# Varying an antibody Fv against a PRD domain-containing protein

The target was a PRD domain-containing protein from Bacillales, possibly a single domain of it. The binding site covered several helices and an acidic loop.

Target: MDTLLERLEILEKSNVITENAKAICSKVIEQFVDEENASRYSMLITHLAMAVTRIERNETVYSPPDIIMNEVYLSSHFPAAVEKVAMIEKWMNGNFPEEERKFLYMHFVNVLSKP

Starting Fv: VH: QVQLQQSGADLVRPGASVKLSCTASGFPFTGSMMHWVKQRPEQGLEWIGRISVGDSDTKYAPKFQDKATLTADTSSNTAYLQLSSLTSEDTAVYYCGRGSFISSWGQGTTLTVSS VL: DIVMTQSQKLMSTSVGDRVSITCKASQIINSGLAWYQQKPGQSPKPLIYLASRRHTGVPDRFTGSGSGTDFTLTINNVQSDDLADYFCLQTLTYPRTFGAGTKLELK

A model of the two together, with the target as the first chain:
Amino acid sequence: MDTLLERLEILEKSNVITENAKAICSKVIEQFVDEENASRYSMLITHLAMAVTRIERNETVYSPPDIIMNEVYLSSHFPAAVEKVAMIEKWMNGNFPEEERKFLYMHFVNVLSKP
Amino acid sequence: QVQLQQSGADLVRPGASVKLSCTASGFPFTGSMMHWVKQRPEQGLEWIGRISVGDSDTKYAPKFQDKATLTADTSSNTAYLQLSSLTSEDTAVYYCGRGSFISSWGQGTTLTVSS
Amino acid sequence: DIVMTQSQKLMSTSVGDRVSITCKASQIINSGLAWYQQKPGQSPKPLIYLASRRHTGVPDRFTGSGSGTDFTLTINNVQSDDLADYFCLQTLTYPRTFGAGTKLELK
Repeated sequence: MDTLLERLEILEKSNVITENAKAICSKVIEQFVDEENASRYSMLITHLAMAVTRIERNETVYSPPDIIMNEVYLSSHFPAAVEKVAMIEKWMNGNFPEEERKFLYMHFVNVLSKP
Repeated sequence: QVQLQQSGADLVRPGASVKLSCTASGFPFTGSMMHWVKQRPEQGLEWIGRISVGDSDTKYAPKFQDKATLTADTSSNTAYLQLSSLTSEDTAVYYCGRGSFISSWGQGTTLTVSS
Repeated sequence: DIVMTQSQKLMSTSVGDRVSITCKASQIINSGLAWYQQKPGQSPKPLIYLASRRHTGVPDRFTGSGSGTDFTLTINNVQSDDLADYFCLQTLTYPRTFGAGTKLELK
């Protein structure tokens, strides 16, 4: 838990991520993360911080491969991933580009598919 | 807007069981952390336990491991606290709360255990 | 279990004062501490999470500080609306544990 927040502080201080990206990620941590699942959320939180920052800097990404996204869309966790991304978009007062949404869906499906 | 609506006050006999409910809206219920807290005037706030909605992982305070059972129903967005073998010590207000830092609270349910 | 100690059960103050409410953990909890306000007949209202972060809508006169074992909630320019019970909660690990509370009242 503290390690995720410390990483966000370091990234923000070094201008790798924006202050708003840190704020959005802190809300996701508050909502969904505790000490028991923090390691599973690590990649998602880092990716989310970068995605929010890219949007604010007018930067883009390539889409994930279609074969990966087909597996994501068929997951029983996909509806829950959509809900979580929609909530983050409300916190941002904005929408992710479809390429960014695809990566976020992939990360949320992965986290919710706990072993 | 986040809302946690708890079931109404209840009067029950010693030895019975009761199931208190907490219906969530305004946030993604699946994958969230839902907590239960007991409050008596002289005893302050006591954390009962939490459930990770969706995978049904539970944690309990040792005092409540044999008293309380936490469940959730994702189809109705409702978390439940079941209390068994009720005694006068179980007379209290019970709160539900959400998130790792318990950042939203229900209005509370007053339970009275009386012969 | 981590014991949270609020050594002052009752504090008397006046409107406009600065008040500091303390909470001490029985072991290191890093920044894993939350603060709540509770008025009679109401559910607890979240003030601070992770020792120093204010929840949305909480006035700037509420500040949280500390890390490790010693934590402080400071209320600047106390208002009559701030007269309530204040509880800390350790949020680092399970089981979660509350302090016994500090009641803030007018002199």

All structures were computed, and each outcome reflected how a prediction model rated the interface, not a measurement. Residues are numbered sequentially along each chain.

In the starting design, CDR-H3 lay against target Glu30 and Gln31, while VH Arg50 and Lys59 formed salt bridges with target Asp34 and Glu36. CDR-H1 reached toward target Met87 and CDR-L2 toward target Leu5.

## 1. VH F27S, VH G31V and VL L50Y

In CDR-H1, VH Phe27 grazed target Gln31 and Met87, and VH Gly31 grazed target Phe32, Lys84 and Leu112. VL Leu50 rested on target Leu5.

The candidate ranked about the same, so the starting design remained the current lead. VL Tyr50 covered target Met1, Asp2 and Leu5 and hydrogen-bonded to the Asp2 backbone. Neither new VH residue made steady contact, however, and VH Pro28 and Thr30 let go of target Lys84. Gains and losses may have cancelled.

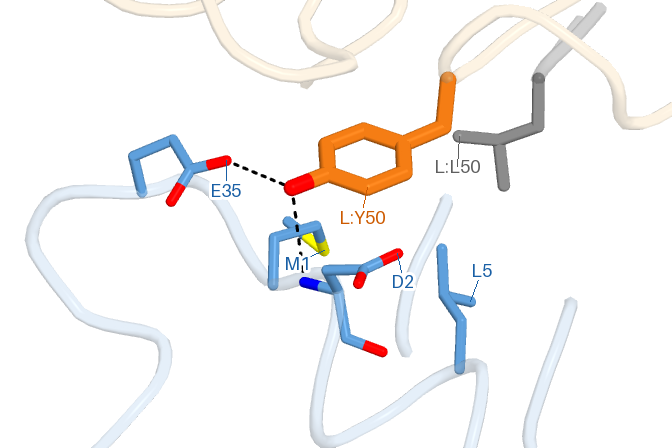
VL L50Y, with the old side chain gray, the new one orange, and target Met1, Asp2, Leu5 and Glu35 blue. The close-ups each come from a single predicted structure, whose polar contacts are dashed; the text counts only contacts that most of the models share.

## 2. VH P28F, VH S103R and VL L92Y

VH Pro28 nestled against target Phe32, Glu83, Lys84 and Met87. VH Ser103 hydrogen-bonded to target Glu30, and VL Leu92 brushed target Glu35.

Together the changes were predicted to be very harmful, and the Fv could not be placed reliably. Phenylalanine may have been too bulky for the proline's niche, although no change was tested alone.

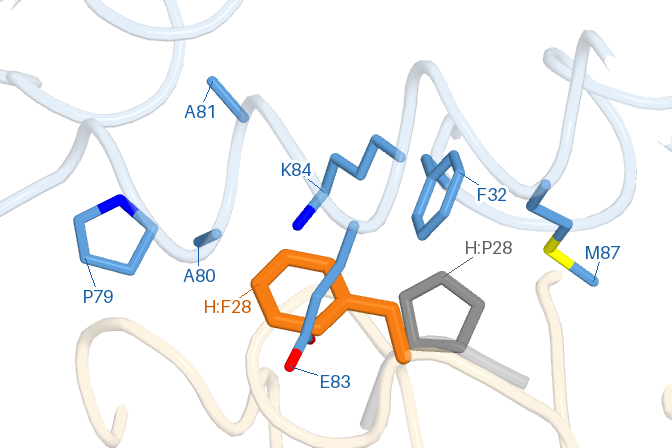
VH P28F overlaid on the lead's pose, near target Phe32, Glu83, Lys84 and Met87.

## 3. VH G31L

This change added a branched hydrophobic side chain where VH Gly31 only skimmed target Phe32, Lys84 and Leu112.

It ranked far worse, with no dependable binding pose. In this Fv, CDR-H1 perhaps could not accommodate leucine without disturbing other contacts.

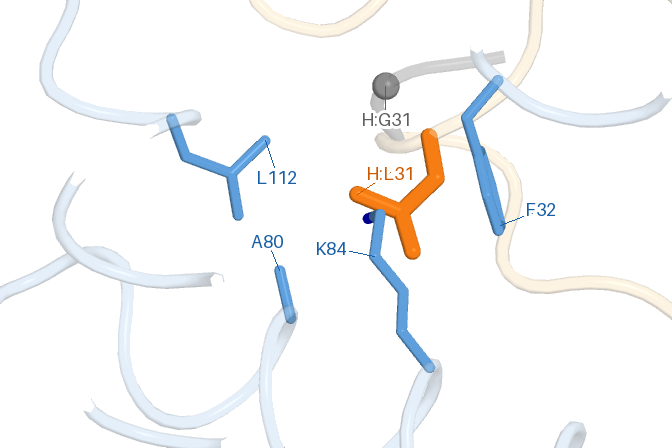
VH G31L overlaid on the lead's pose, near target Phe32, Ala80, Lys84 and Leu112.

## 4. VH D55H and VH S100W

VH Asp55 lightly touched target Lys114. VH Ser100, in CDR-H3, hydrogen-bonded to the backbones of target Glu30 and Val33 and leaned on Asp34.

The candidate was expected to be a much weaker binder, and its placement was uncertain. A serine so close to the target's backbone probably left little room for tryptophan, though D55H may have contributed.

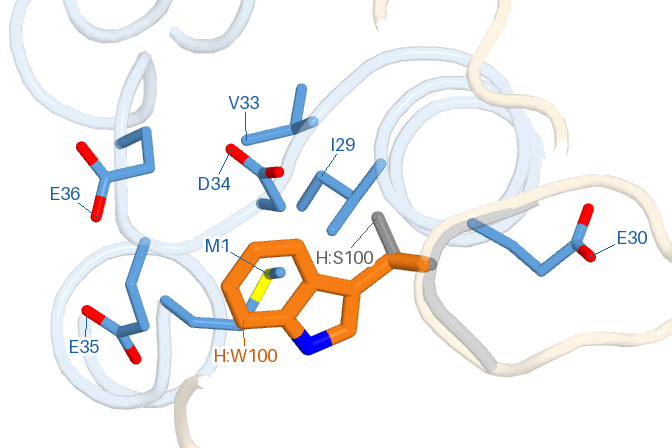
VH S100W overlaid on the lead's pose, near target Glu30, Val33 and Asp34.

## 5. VH F101L and VH S103T

Both CDR-H3 residues touched target Glu30, with VH Ser103 supplying a hydrogen bond and VH Phe101 also reaching target Met1.

The pair was predicted to be harmless but offered no gain and was not kept. VH Thr103 preserved the hydrogen bond, as its hydroxyl allowed. VH Leu101 touched only target Met1, and VH Ser100 lost its backbone bond to target Glu30. The aromatic ring seemed dispensable.

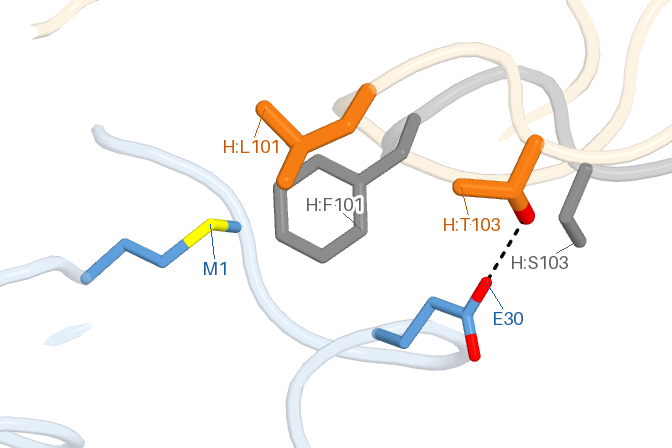
VH S103T and F101L beside target Met1 and Glu30.

## 6. VH S103K

Here a long, positive side chain replaced VH Ser103, the hydrogen-bond partner of target Glu30.

The modelled interface held level, and the current lead stayed. VH Lys103 formed a salt bridge with that glutamate, apparently trading one polar contact for another of similar worth.

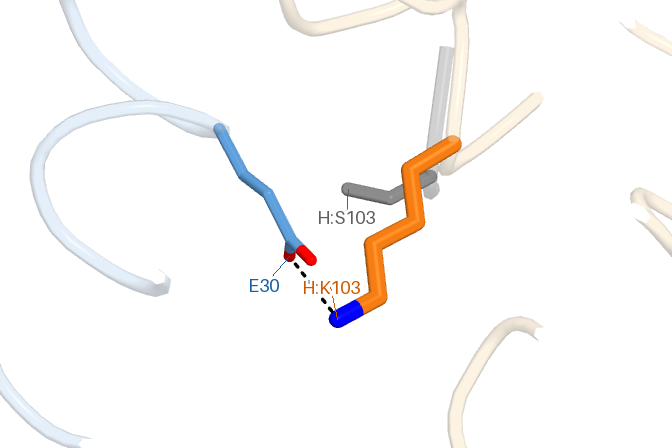
VH S103K beside target Glu30.

## 7. VH F27R, VH G31T and VH K59R

VH Phe27 and Gly31 made only glancing contacts, including target Met87 and Phe32 respectively, whereas VH Lys59 lay against target Glu36 in a salt bridge.

This candidate ranked far worse and yielded no trustworthy pose. Since K59R conserved the charge, polar groups near hydrophobic target residues were a plausible but unproven cause.

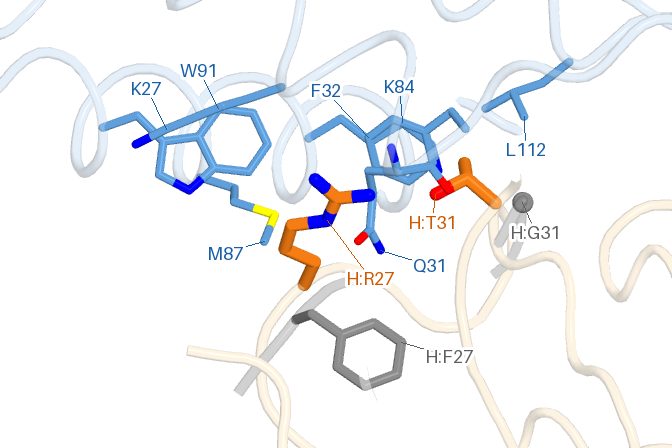
VH G31T and F27R overlaid on the lead's pose, near target Gln31, Phe32, Lys84 and Met87.

## 8. VH S32H, VH S100V and VL R53H

VH Ser32 brushed target Gln31 and Phe32, VH Ser100 bonded to the target's backbone, and VL Arg53 paired with target Glu9.

The modelled interface deteriorated sharply, leaving no reliable contacts to read. Valine, like tryptophan, is bulkier than serine and lacks its hydroxyl, which suggested a need for VH Ser100, though neither replacement came alone.

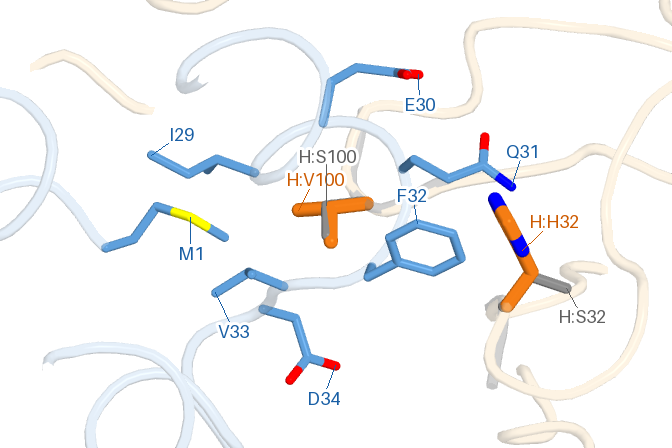
VH S100V and S32H overlaid on the lead's pose, near target Glu30, Gln31, Phe32 and Val33.

## 9. VL G32F

VL Gly32, in CDR-L1, had no lasting contact with the target.

With phenylalanine there, the candidate ranked far better and became the current lead. The ring settled on target Met1 and Leu5, probably burying exposed hydrophobic surface. VL Tyr49 gained contact with target Ser26 and Glu30, and VL Leu50 with target Ser26. These gains evidently outweighed several losses, including the salt bridge from VL Arg53 to target Glu9.

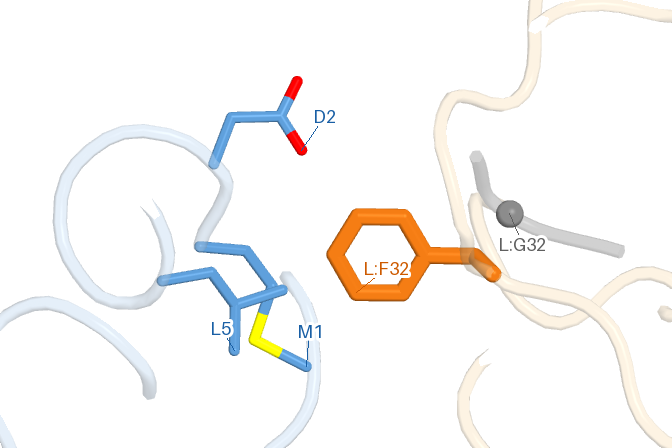
VL G32F beside target Met1, Asp2 and Leu5.

## 10. VH P28A, VH R50E and VL T91G

VH Pro28 sat against target Glu83, Lys84 and Met87, VH Arg50 paired with target Asp34, and VL Thr91 grazed target Glu35.

Much weaker binding was predicted, with no clear pose. Charge reversal was the likeliest cause, since VH Glu50 would face an acidic loop, but the other changes also removed side-chain atoms near the target.

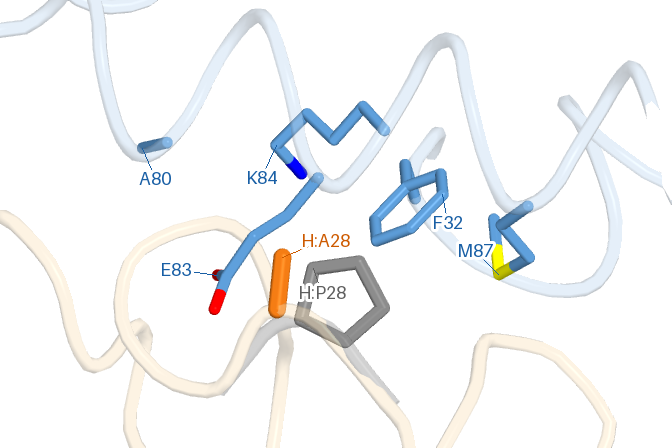
VH P28A overlaid on the lead's pose, near target Glu83, Lys84 and Met87.

## 11. VH P28I, VH D55Y and VH S103F

VH Pro28 held those same contacts, VH Asp55 now rested on target Lys114, and VH Ser103 hydrogen-bonded to target Glu30.

The trio was predicted to be severely harmful, and no convincing complex emerged. Unlike threonine or lysine, VH Phe103 offered the glutamate no polar partner. Losing the rigid proline may also have mattered.

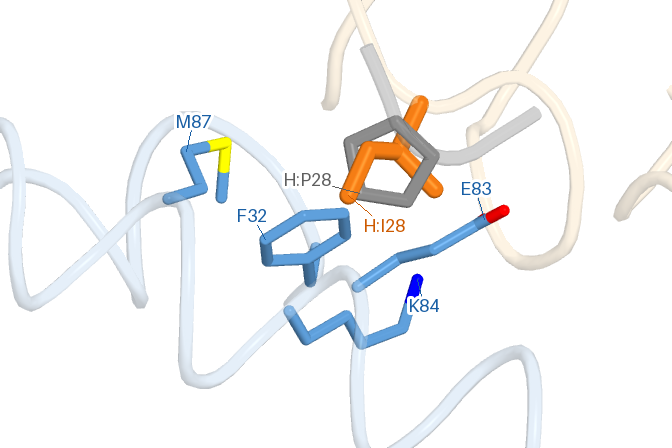
VH P28I beside target Phe32, Glu83, Lys84 and Met87.

## 12. VH G31L and VL L92N

VH Gly31 still only skimmed target Phe32, Lys84 and Leu112, while VL Leu92, in CDR-L3, brushed target Asp2 and Glu35.

The modelled interface improved, and both changes were carried forward. VH Leu31 lay against target Ala80, Glu83 and Lys84, whose carbon portions can suit leucine, while VL Asn92 stayed peripheral. VH Arg50 gained a salt bridge to target Glu36, and VH Ser100 and Ser103 gained hydrogen bonds to target Gln31. Because G31L had ranked far worse in candidate 3, its effect apparently depended on VL Phe32, VL Asn92 or both.

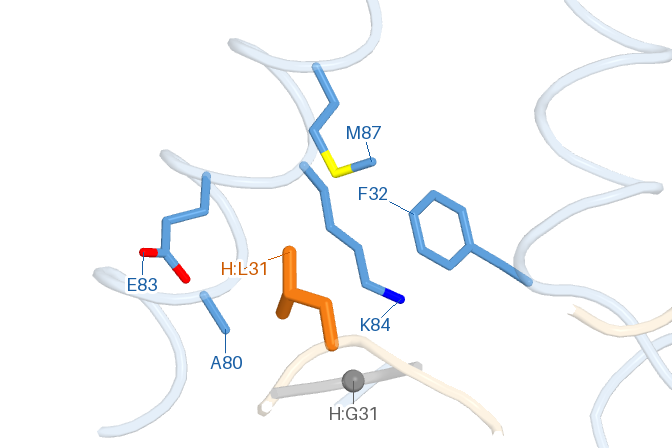
VH G31L near target Ala80, Glu83 and Lys84, with the old binder overlaid on the new pose.

## 13. VH L31D, VH K59N and VH G99F

VH Leu31 covered target Ala80, Glu83 and Lys84, VH Lys59 paired with target Glu36, and VH Gly99 grazed target Glu30 and Gln31.

The candidate ranked far worse and could not be positioned with confidence. Each change was suspect: aspartate might repel target Glu83, asparagine could not form a salt bridge, and phenylalanine might crowd CDR-H3.

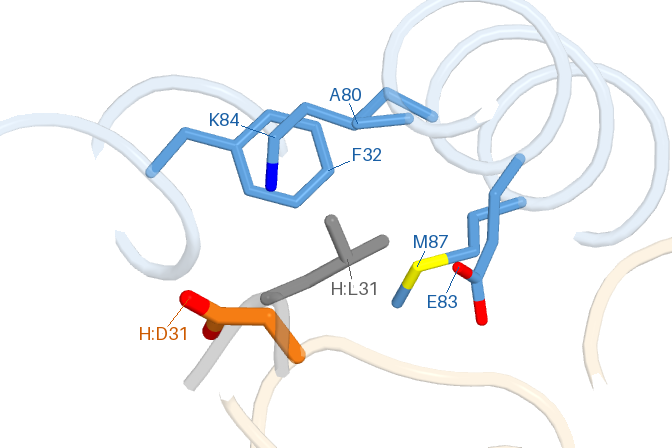
VH L31D beside target Ala80, Glu83 and Lys84.

## 14. VH R98N, VH F101G and VL N30G

VH Arg98 hydrogen-bonded to target Gln31, VH Phe101 met target Glu30 through packing and a backbone hydrogen bond, and VL Asn30 leaned on target Asp2.

Expected to be a stronger binder, this candidate became the current lead. VH Asn98 and Gly101 kept those hydrogen bonds, VL Gly30 scarcely reached target Asp2, and VL Phe32 extended to target Ile29. However, VH Ser103 lost its hydrogen bonds and VL Arg96 its salt bridge to target Glu35. Smaller residues may have allowed a closer fit, but the contacts did not clearly explain the gain.

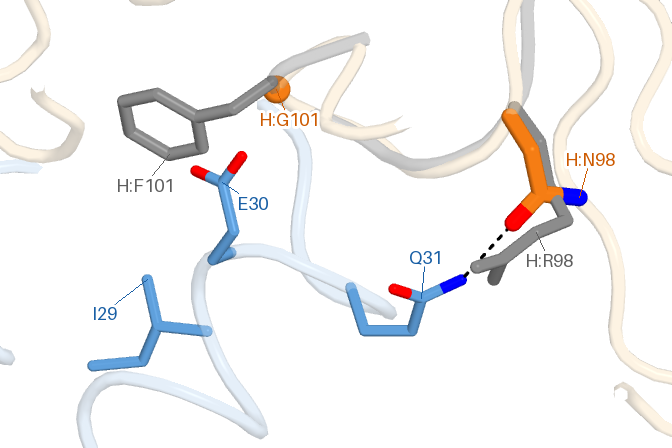
VH F101G and R98N beside target Ile29, Glu30 and Gln31.

## 15. VH R50N and VL Y49H

VH Arg50, in CDR-H2, formed a salt bridge with target Asp34, and the framework residue VL Tyr49 lay across target Ser26 and Glu30.

The pair ranked worse and was dropped. VH Asn50 made no steady contact, VL His49 reached only target Glu30, and VL Arg53 lost a salt bridge to target Glu19. Lost charge pairing, reduced packing or both could have been responsible.

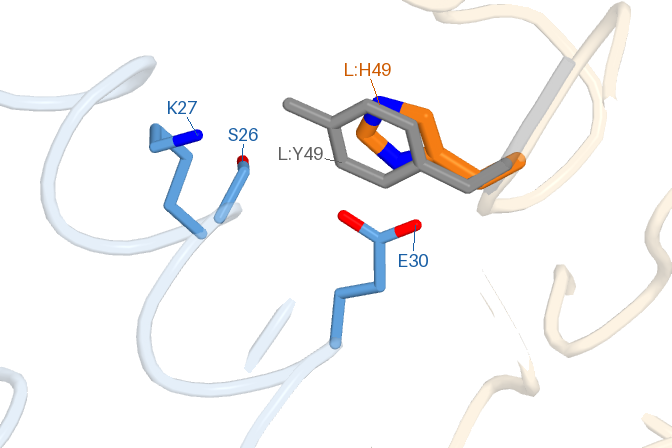
VL Y49H beside target Ser26, Lys27 and Glu30.

## What the predictions favored

Candidate 14 was the best design and ranked far better than the start. It carried VH G31L, R98N and F101G with VL N30G, G32F and L92N.

Final Fv: VH: QVQLQQSGADLVRPGASVKLSCTASGFPFTLSMMHWVKQRPEQGLEWIGRISVGDSDTKYAPKFQDKATLTADTSSNTAYLQLSSLTSEDTAVYYCGNGSGISSWGQGTTLTVSS VL: DIVMTQSQKLMSTSVGDRVSITCKASQIIGSFLAWYQQKPGQSPKPLIYLASRRHTGVPDRFTGSGSGTDFTLTINNVQSDDLADYFCLQTNTYPRTFGAGTKLELK

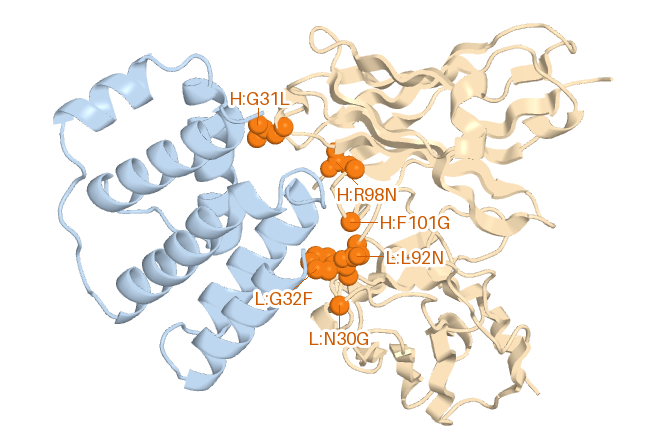
The final complex, with the target pale blue, the binder pale orange and side chains that differ from the start as orange spheres.

Most clearly, the predictions favored a large hydrophobic ring, VL Phe32, on target Met1, Leu5 and Ile29, with VL Tyr49 and Leu50 packed around target Ser26. At the acidic loop they favored positive side chains, VH Arg50 and Lys59, opposite target Asp34 and Glu36.

Along target Glu30 to Val33, small residues making backbone hydrogen bonds, VH Ser100 and Gly101, suited the site, while VH position 103 accepted serine, threonine or lysine. On the target helix spanning Ala80 to Met87, the best design used nonpolar VH Phe27, Pro28 and Leu31, although leucine was favored only alongside the VL changes.

The predictions argued against replacing VH Pro28, enlarging VH Gly99 or Ser100, placing an acid at VH position 31, or removing the positive charges facing the loop. Those changes were always made with others, so they remained cautions rather than isolated effects.